The target was a Roadblock/LAMTOR2 domain-containing protein from a Euryarchaeota archaeon. The site comprised a helix near its N terminus, another near its C terminus, and the loops leading to both ends of the chain. The binder was a nanobody (VHH) of 118 residues, numbered sequentially rather than by an antibody scheme. All structures and outcomes were computed, so stronger and weaker refer to predictions, not measured affinities.

Target sequence: MPVAVEALRKLLTDFNSRTGAKMSAIVSRSGVPVAWVLPDDAQVDNFATMAATLLGALEVMYGTMKMDAPNRITVASDSGILSVHGVSGKMFFVAMAEKQTAAFGKAVADALGKAKGLLGET

Starting nanobody sequence: EVQLVESGGGLVQPGGSLTLSCAASGFTFSSYAMAWYRQAPGKKRELVAAIGHNSDTIYMDSVKGRFTISRDNAKNSVYLQMNSLRAEDTAVYYCARLRLREGGVDSWGQGTLVTVSS

Computed backbone of the complex, before any changes:
């Protein structure tokens, strides 16, 4: 991992520790992973590509209904939650956790603030 | 021309305190995230703490609770307050301007030496 992404990786590690999340990542809209904390690093490219694909599909779906593209996605299942949030125009925060708690929402908000601060203002 | 000039390094006893300063010029300081890194002899340069343009902070576990990063946008300056210093904190400390979207640290200072020794 390049030296410059250490700050982003630390923010993700802290998020995972605070929330019990199984993984978290910062991913570009083009599917390029920027920073990540996953159980198996070999899967990072697949996760990044699939997250970008999901966002693209939802943009098409919402456009068909003449609605603005979503800026956050929550997917609930029996095994947990997938959360995707915009950080900037081209970057997204992705997290997967076993349970959604009140603390999870606050932790996401805190992580988004830190990521936005680190990735810079346009 | 981007310039980052560190100061405040020196020799201090274990348990002591130091404040490092980084004076920045040549860019719109308030728009950038900044960080302190350190490099001990024979070791890789490592992140110590980072501060976003919105003043949100991140600390590595080795310094959390002992070090405080801050910024003063009016003075174009970043600070690192170091308390409860230990021998393992001995290193050259570098101020860095972050541009993580474009490949990370894009500017480094010259460094200031901190030596923690009894």
């Amino acid at each position: 991992m390049p030296v410059a992404v250490e700050a982003l990786r630390k923010l993700l590690t802290d998020f995972n520790s605070r929330t019990g999340a199984k993984m978290s990542a910062i991913v570009s809209r083009s599917g390029v992973p920027v920073a990540w904390v996953l159980p198996d690093d070999a899967q990072v490219d697949n996760f990044a590509t699939m997250a970008a694909t999901l966002l693209g599909a939802l943009e098409v779906m919402y456009g068909t209904m003449k609605m603005d593209a979503p800026n956050r996605i929550t997917v609930a299942s029996d095994s947990g939650i997938l959360s995707v949030h915009g950080v900037s125009g081209k970057m997204f925060f992705v997290a997967m956790a076993e349970k959604q708690t009140a603390a999870f929402g606050k932790a996401v908000a805190d992580a988004l603030g830190k990521a936005k601060g680190l990735l810079g203002e346009t | 021309e981007v310039q980052l000039v560190e100061s405040g390094g020196g020799l201090v006893q274990p348990g002591g305190s130091l404040t490092l300063s980084c004076a920045a010029s040549g860019f719109t300081f308030s728009s950038y995230a900044m960080a302190w890194y350190r490099q001990a002899p024979g070791k890789k340069r490592e992140l110590v703490a980072a501060i976003g343009h919105n003043s949100d902070t991140i600390y590595m576990d080795s310094v959390k609770g002992r070090f405080t990063i801050s910024r003063d946008n009016a003075k174009n300056s970043v600070y690192l307050q170091m308390n409860s210093l230990r021998a393992e904190d001995t290193a050259v400390y570098y101020c860095a301007r972050l541009r993580l979207r474009e490949g990370g640290v894009d500017s480094w200072g010259q460094g200031t030496l901190v030596t923690v020794s009894s």

In the starting model, the nanobody's CDR2 lay along the end of the C-terminal helix, where H53, N54, D56 and T57 made hydrogen bonds, largely to the target backbone. Binder A33, I58 and L100 gathered around target L118. On the N-terminal side, framework residues Y37, L47 and M60 met target V3, E6, A7 and K10, while binder D61 and K64 formed salt bridges with target K10 and D14, respectively. Each mutant was compared with the parent sequence, meaning the best design at that point.

The mutant S31->H + A33->F had a much weaker modelled interaction and was set aside. In CDR1, S31 had made no consistent contact, whereas A33 had rested against target L118. The mutant could not be placed reliably, so its contacts were unknown. A phenyl ring may have been too large for the space occupied by the alanine methyl group.

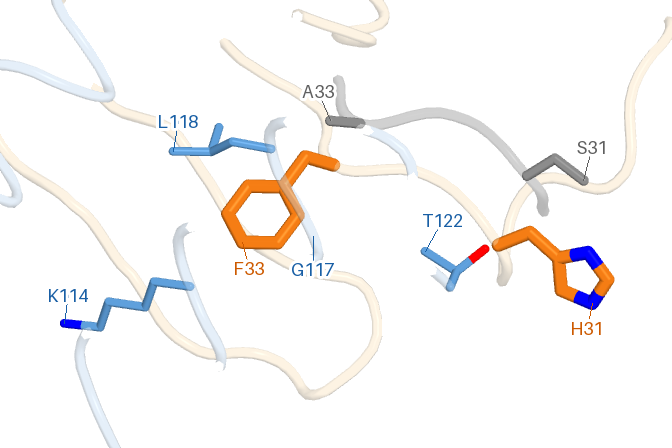
A33->F and S31->H are shown near target K114, G117, L118 and T122, with old side chains in gray, new ones in orange and target residues in blue. These views use one predicted model apiece and draw its polar contacts as dashes; some don't hold up in repeat predictions, and the text doesn't count them.

With N54->Q + T57->D, the modelled interaction also became much weaker. Binder N54 had hydrogen-bonded to the backbone of target G113, and the backbone of T57 to target K114. No dependable complex emerged for the mutant. The extra methylene of glutamine could have carried the amide past its partner, although the aspartate may also have disturbed CDR2.

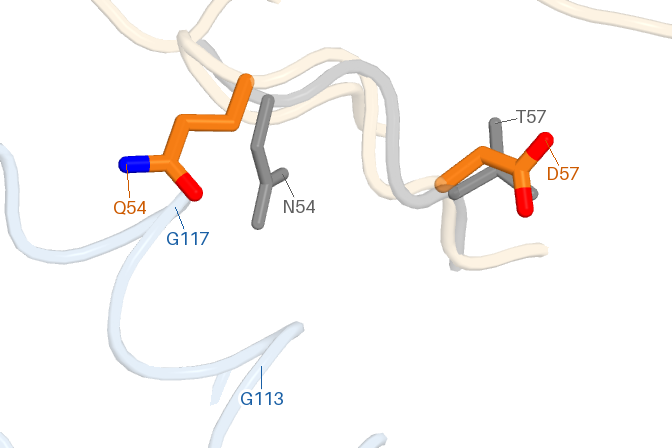
N54->Q and T57->D are shown with target G113 and G117.

A33->S + H53->T weakened the modelled interaction. Binder S33 stayed against target L118 and added hydrogen bonds to the backbone of target G117 and L118. T53 kept the main-chain bond to target G117, but lost the histidine's bond to the target K116 backbone and its packing against target G117, G120 and E121. Binder I58 also came away from target L118. The new polar contacts apparently did not make up for these losses.

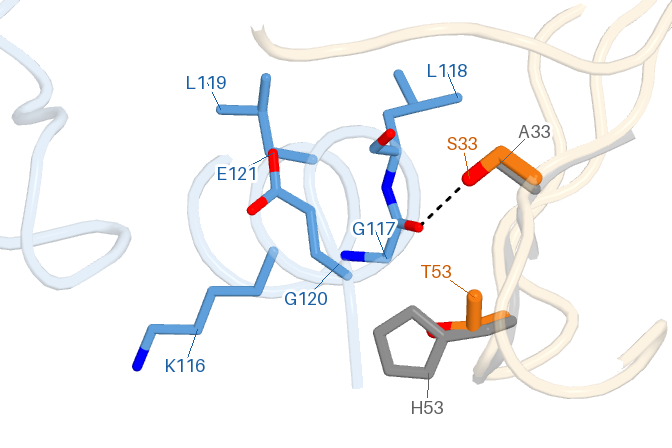
H53->T and A33->S appear beside the target segment from K116 to E121.

The modelled interaction was far weaker for A33->M + D56->N. In the parent sequence, A33 touched target L118, while D56 lay against target G113 and K114 and bonded to the latter's backbone. The mutant's position was too uncertain to assign contacts. Crowding by methionine and removal of a negative charge beside a lysine were both plausible causes.

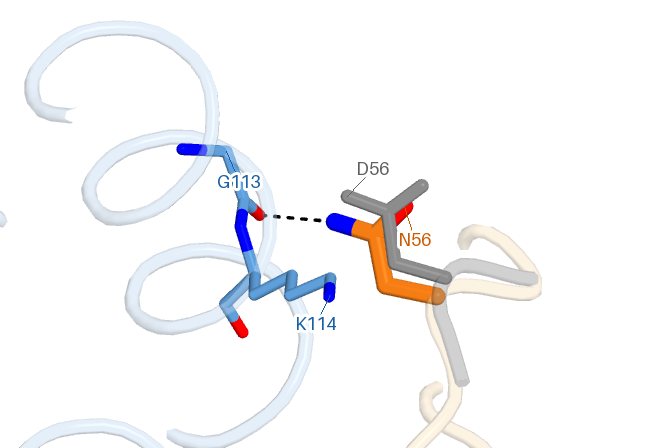
D56->N is shown beside target G113 and K114.

G52->S + H53->P made the modelled interaction much weaker. Binder G52 had only grazed target G117 and L118, but H53 had been joined to target G117 backbone to backbone. Proline lacks an amide hydrogen and restricts the main chain, and serine allows fewer conformations than glycine. The pair may therefore have reshaped CDR2, though there was no trustworthy arrangement in which to check this.

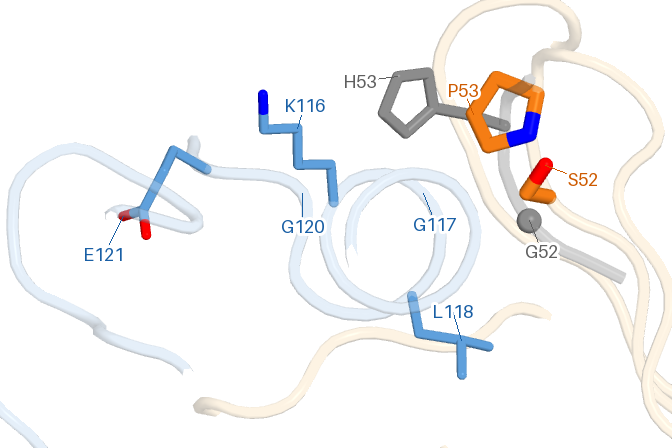
H53->P and G52->S are drawn with target K116, G117, L118, G120 and E121.

For A33->D + V105->Y, the modelled interaction was again far weaker, and the nanobody had no well-defined placement. A33 had contacted target L118, whereas V105 in CDR3 had scarcely reached target A4. Burying a carboxylate against a leucine is generally costly and could account for the result, but the bulky tyrosine was not tested separately.

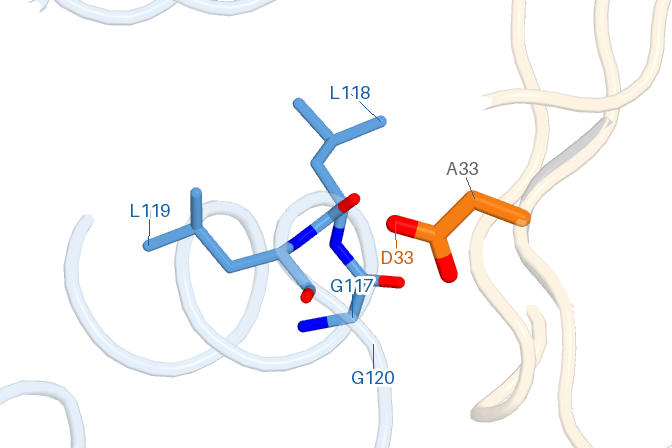
A33->D is shown with target G117, L118, L119 and G120, with the mutant superimposed on the earlier design's pose.

A much weaker modelled interaction also followed N54->P + Y59->F, leaving the starting design as the parent sequence. Proline removed the side-chain amide with which N54 could bond to target G113, and may also have strained the loop. Binder Y59, which lost only its hydroxyl, had made marginal contact with target K10. No reliable new contacts could be identified.

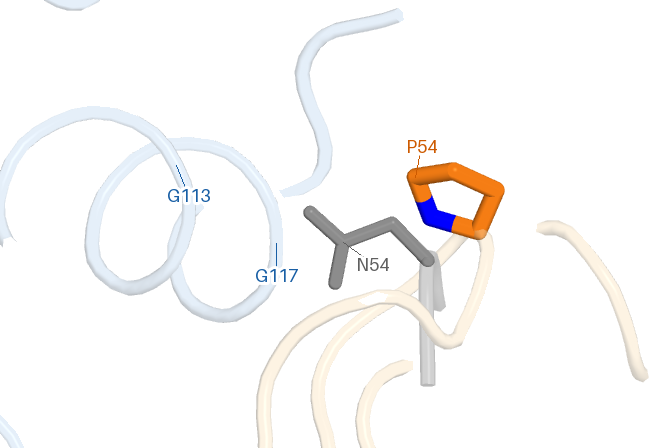
N54->P is shown next to target G113 and G117.

With L98->Y + L100->I, the modelled interaction became stronger, and this mutant became the parent sequence. L98 had only brushed target L118, whereas Y98 packed against target A4, A7 and L118. Binder position 100 exchanged its contacts with target A4, L8 and L118 for one with target G120. Elsewhere, binder R101 gained a main-chain hydrogen bond with target L119. Binder H53 moved its hydrogen bond from the backbone of target K116 to that of target E121, while ceasing to pack against the latter. The aromatic ring may have helped by spanning the two helices, although the effects of the two substitutions were not separated.

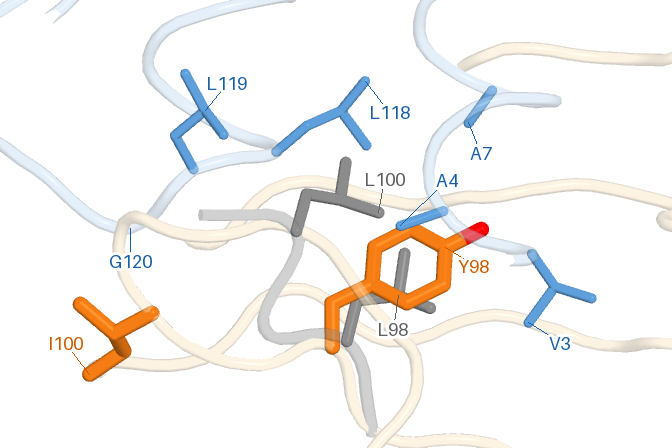
L100->I and L98->Y are shown with target V3, A4, A7, L118, L119 and G120, with the old binder superimposed on the new pose.

R101->H + G104->L strengthened the modelled interaction further, and both substitutions were carried forward. H101 preserved the main-chain bond to target L119 and made a hydrogen bond to target E121, where arginine had formed a salt bridge. G104 had hardly touched target A4, but L104 reached target V3. Added nonpolar contact near the target's N terminus was a reasonable explanation, though histidine may have contributed too.

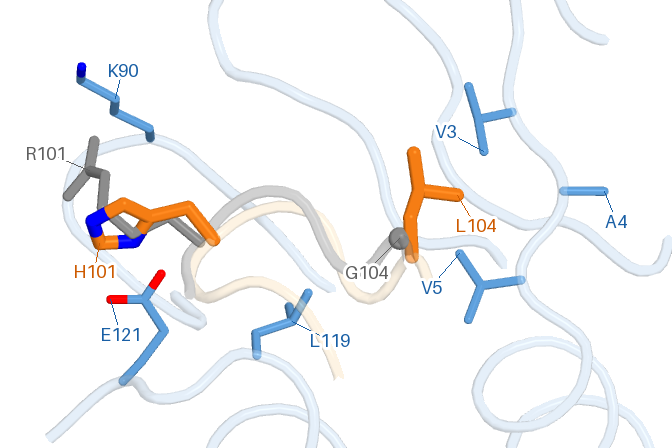
R101->H and G104->L appear with target V3, A4, V5, K90, L119 and E121.

Y98->L + H101->R, which restored two starting residues, gave a weaker modelled interaction and was not kept. The tyrosine's packing against target A7 and L118 gave way to glancing contacts with target A4 and L118. R101 retained the bond to target L119 and lay against target E121, but also came near the positive charge of target K90. Looser packing and charge repulsion could each have outweighed a new contact between binder V105 and target A4.

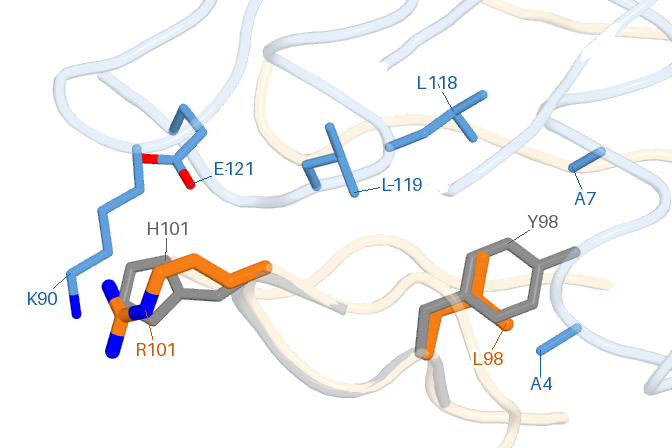
H101->R and Y98->L are drawn with target A4, A7, K90, L118, L119 and E121.

The modelled interaction became far weaker with G52->L + D56->A, for which no credible complex was obtained. G52 had sat at the edge of contact with target G117 and L118, where there was probably little room for leucine. Alanine also removed the polar group of D56, a residue that had both packed against target K114 and bonded to its backbone.

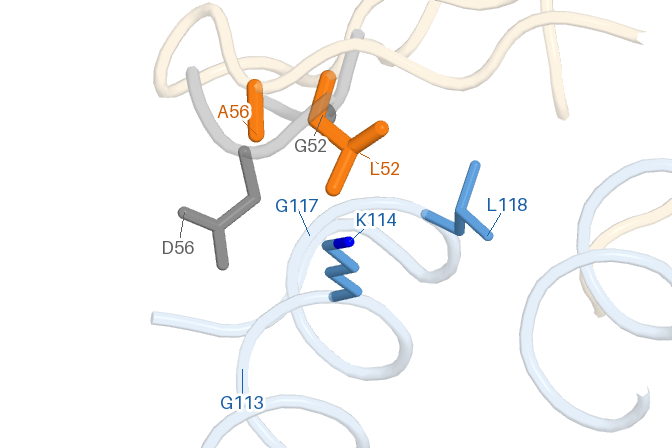
G52->L and D56->A are shown near target G113, K114, G117 and L118.

H53->A + T57->M produced a weaker modelled interaction. Like threonine before it, A53 held the main-chain bond to target G117, but the packing against target G117 and G120 and the bond to the target E121 backbone disappeared. M57 lost the backbone hydrogen bond to target K114 and only skimmed that residue. Together with the earlier mutant, this suggested that the imidazole supplied useful contacts beyond the reach of shorter side chains.

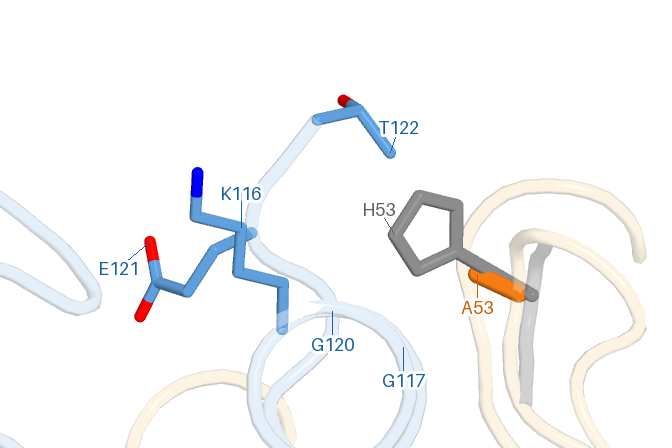
H53->A is shown with target K116, G117, G120, E121 and T122.

In the mutant Y98->T + I100->Y, the modelled interaction was much weaker. T98 made only faint contact with target A4 and L118, in place of the ring's packing against target A7 and L118. Y100 touched target G120 as isoleucine had, and binder H101 lost its main-chain bond to target L119. A tyrosine two positions along CDR3 thus appeared unable to stand in for the one at 98.

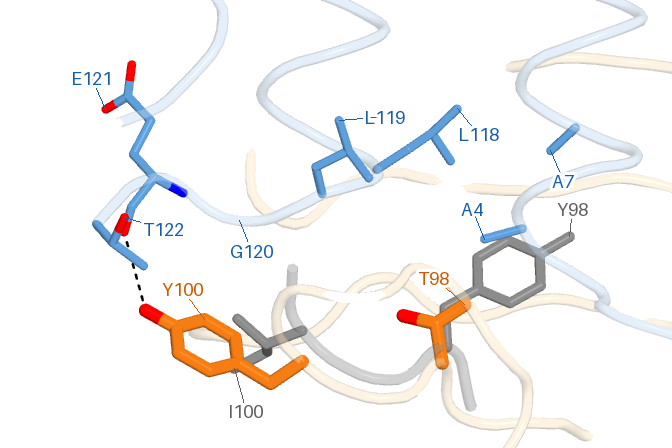
I100->Y and Y98->T appear with target A4, A7 and the segment from L118 to T122.

D56->W + L104->F left the modelled interaction weaker. W56 spread over target D110, G113 and K114 but lacked the aspartate's bond to the target K114 backbone, and binder T57 lost its own bond to that lysine. F104 contacted target P2 and A4 instead of V3. The larger rings touched more residues, which seemingly did not compensate for the lost hydrogen bonds or the altered fit.

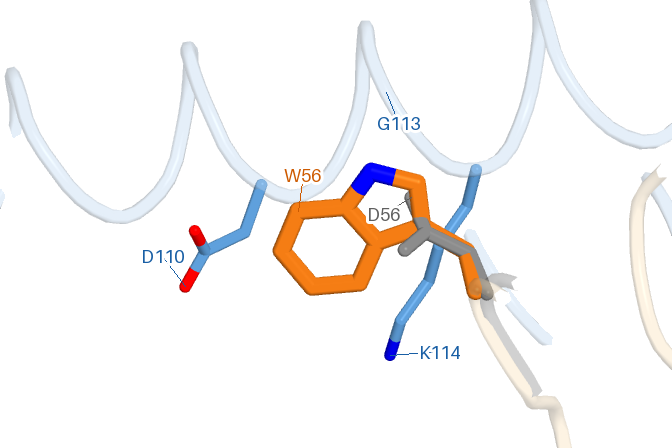
D56->W is drawn beside target D110, G113 and K114.

The modelled interaction also weakened with A33->S + T57->S. S33 kept the contact with target L118 and added a hydrogen bond to its backbone, while S57 lost the bond to target K114. Because that bond had used the binder's main chain, the branched threonine may have acted indirectly, by steadying the local conformation. Once again, extra hydrogen bonding at position 33 came without a net gain.

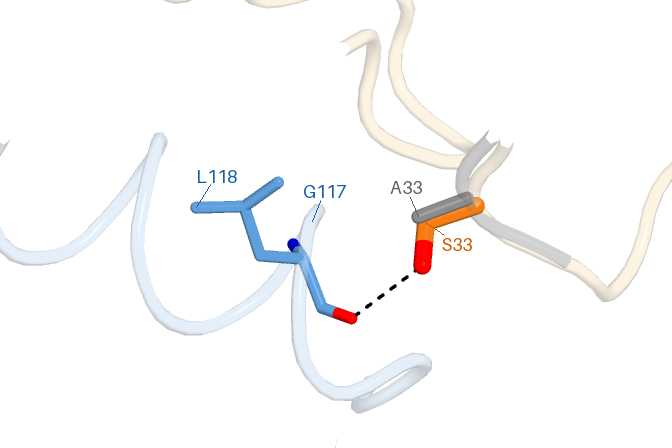
A33->S is shown next to target G117 and L118.

N54->G + Y98->A resulted in a far weaker modelled interaction. The substitutions removed one side chain that had bonded to target G113 and another that had rested on target A7 and L118. The mutant could not be positioned with confidence, possibly because CDR2 and CDR3 had lost support at the same time.

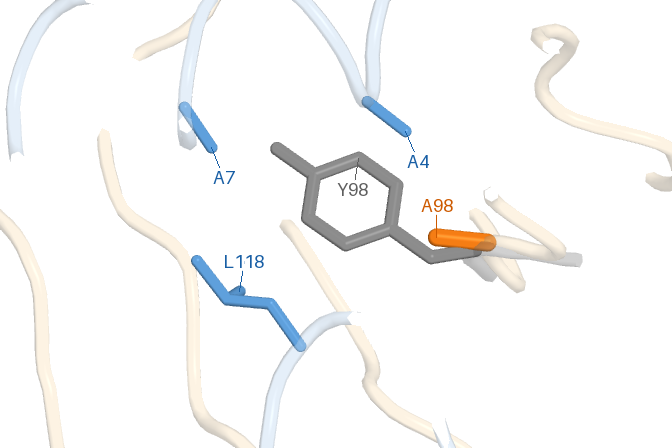
Y98->A is shown with target A4, A7 and L118.

With G52->A + D56->S, the modelled interaction got weaker, and the parent sequence was retained. A52 packed against target G117 and L118, which glycine had only approached, but binder Y98 lost its contact with target L118. S56 gave up the hydrogen bond to target K114 and most of the contact with it. Even a methyl group at 52 may have shifted the fit around the helix end, although the loss at 56 could equally have been responsible.

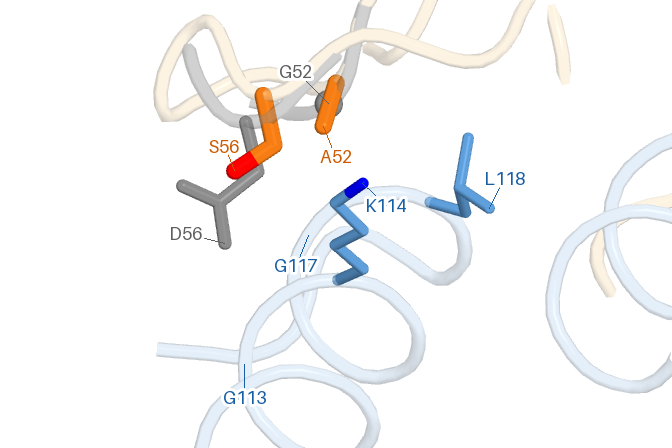
G52->A and D56->S are drawn with target G113, K114, G117 and L118.

The best design overall carried L98->Y + L100->I + R101->H + G104->L, all in CDR3. Its modelled interaction was much stronger than that of the starting design, and its interface was predicted with moderate confidence.

Final nanobody sequence: EVQLVESGGGLVQPGGSLTLSCAASGFTFSSYAMAWYRQAPGKKRELVAAIGHNSDTIYMDSVKGRFTISRDNAKNSVYLQMNSLRAEDTAVYYCARYRIHEGLVDSWGQGTLVTVSS

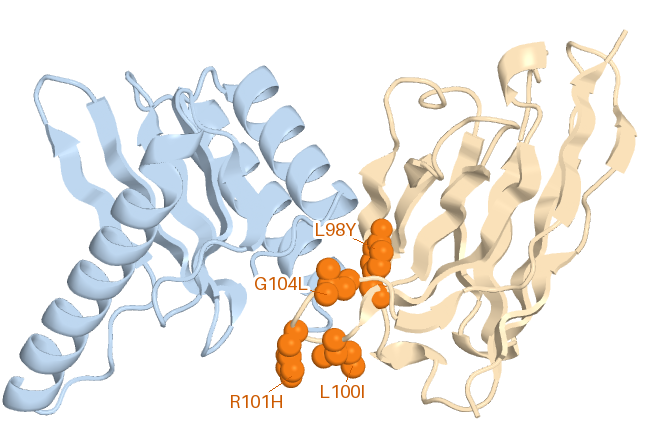
The whole final complex is shown with the target in pale blue, the binder in pale orange and the side chains that differ from the start as orange spheres.

Taken together, the predictions favored a binder that covered target L118 with nonpolar surface and hydrogen-bonded to the target backbone between G113 and E121. Since substitutions always came in pairs, preferences at single positions remained inferences. In CDR3, the favored combination was an aromatic Y98 spanning target A7 and L118, I100 against target G120, a polar H101 bonding to target L119 and E121, and an aliphatic L104 on target V3. In CDR1 and CDR2, it was a small nonpolar A33, glycine at 52, the ring of H53, and the hydrogen-bonding residues N54, D56 and T57. Binder L47, I58, M60 and D61 contacted the target's N-terminal helix but were never varied. The predictions disfavored mutants that put bulk or polarity at 33, added a side chain at 52, introduced proline at 53 or 54, shrank the residue at 98, or traded the hydrogen bonds of CDR2 for broader contact.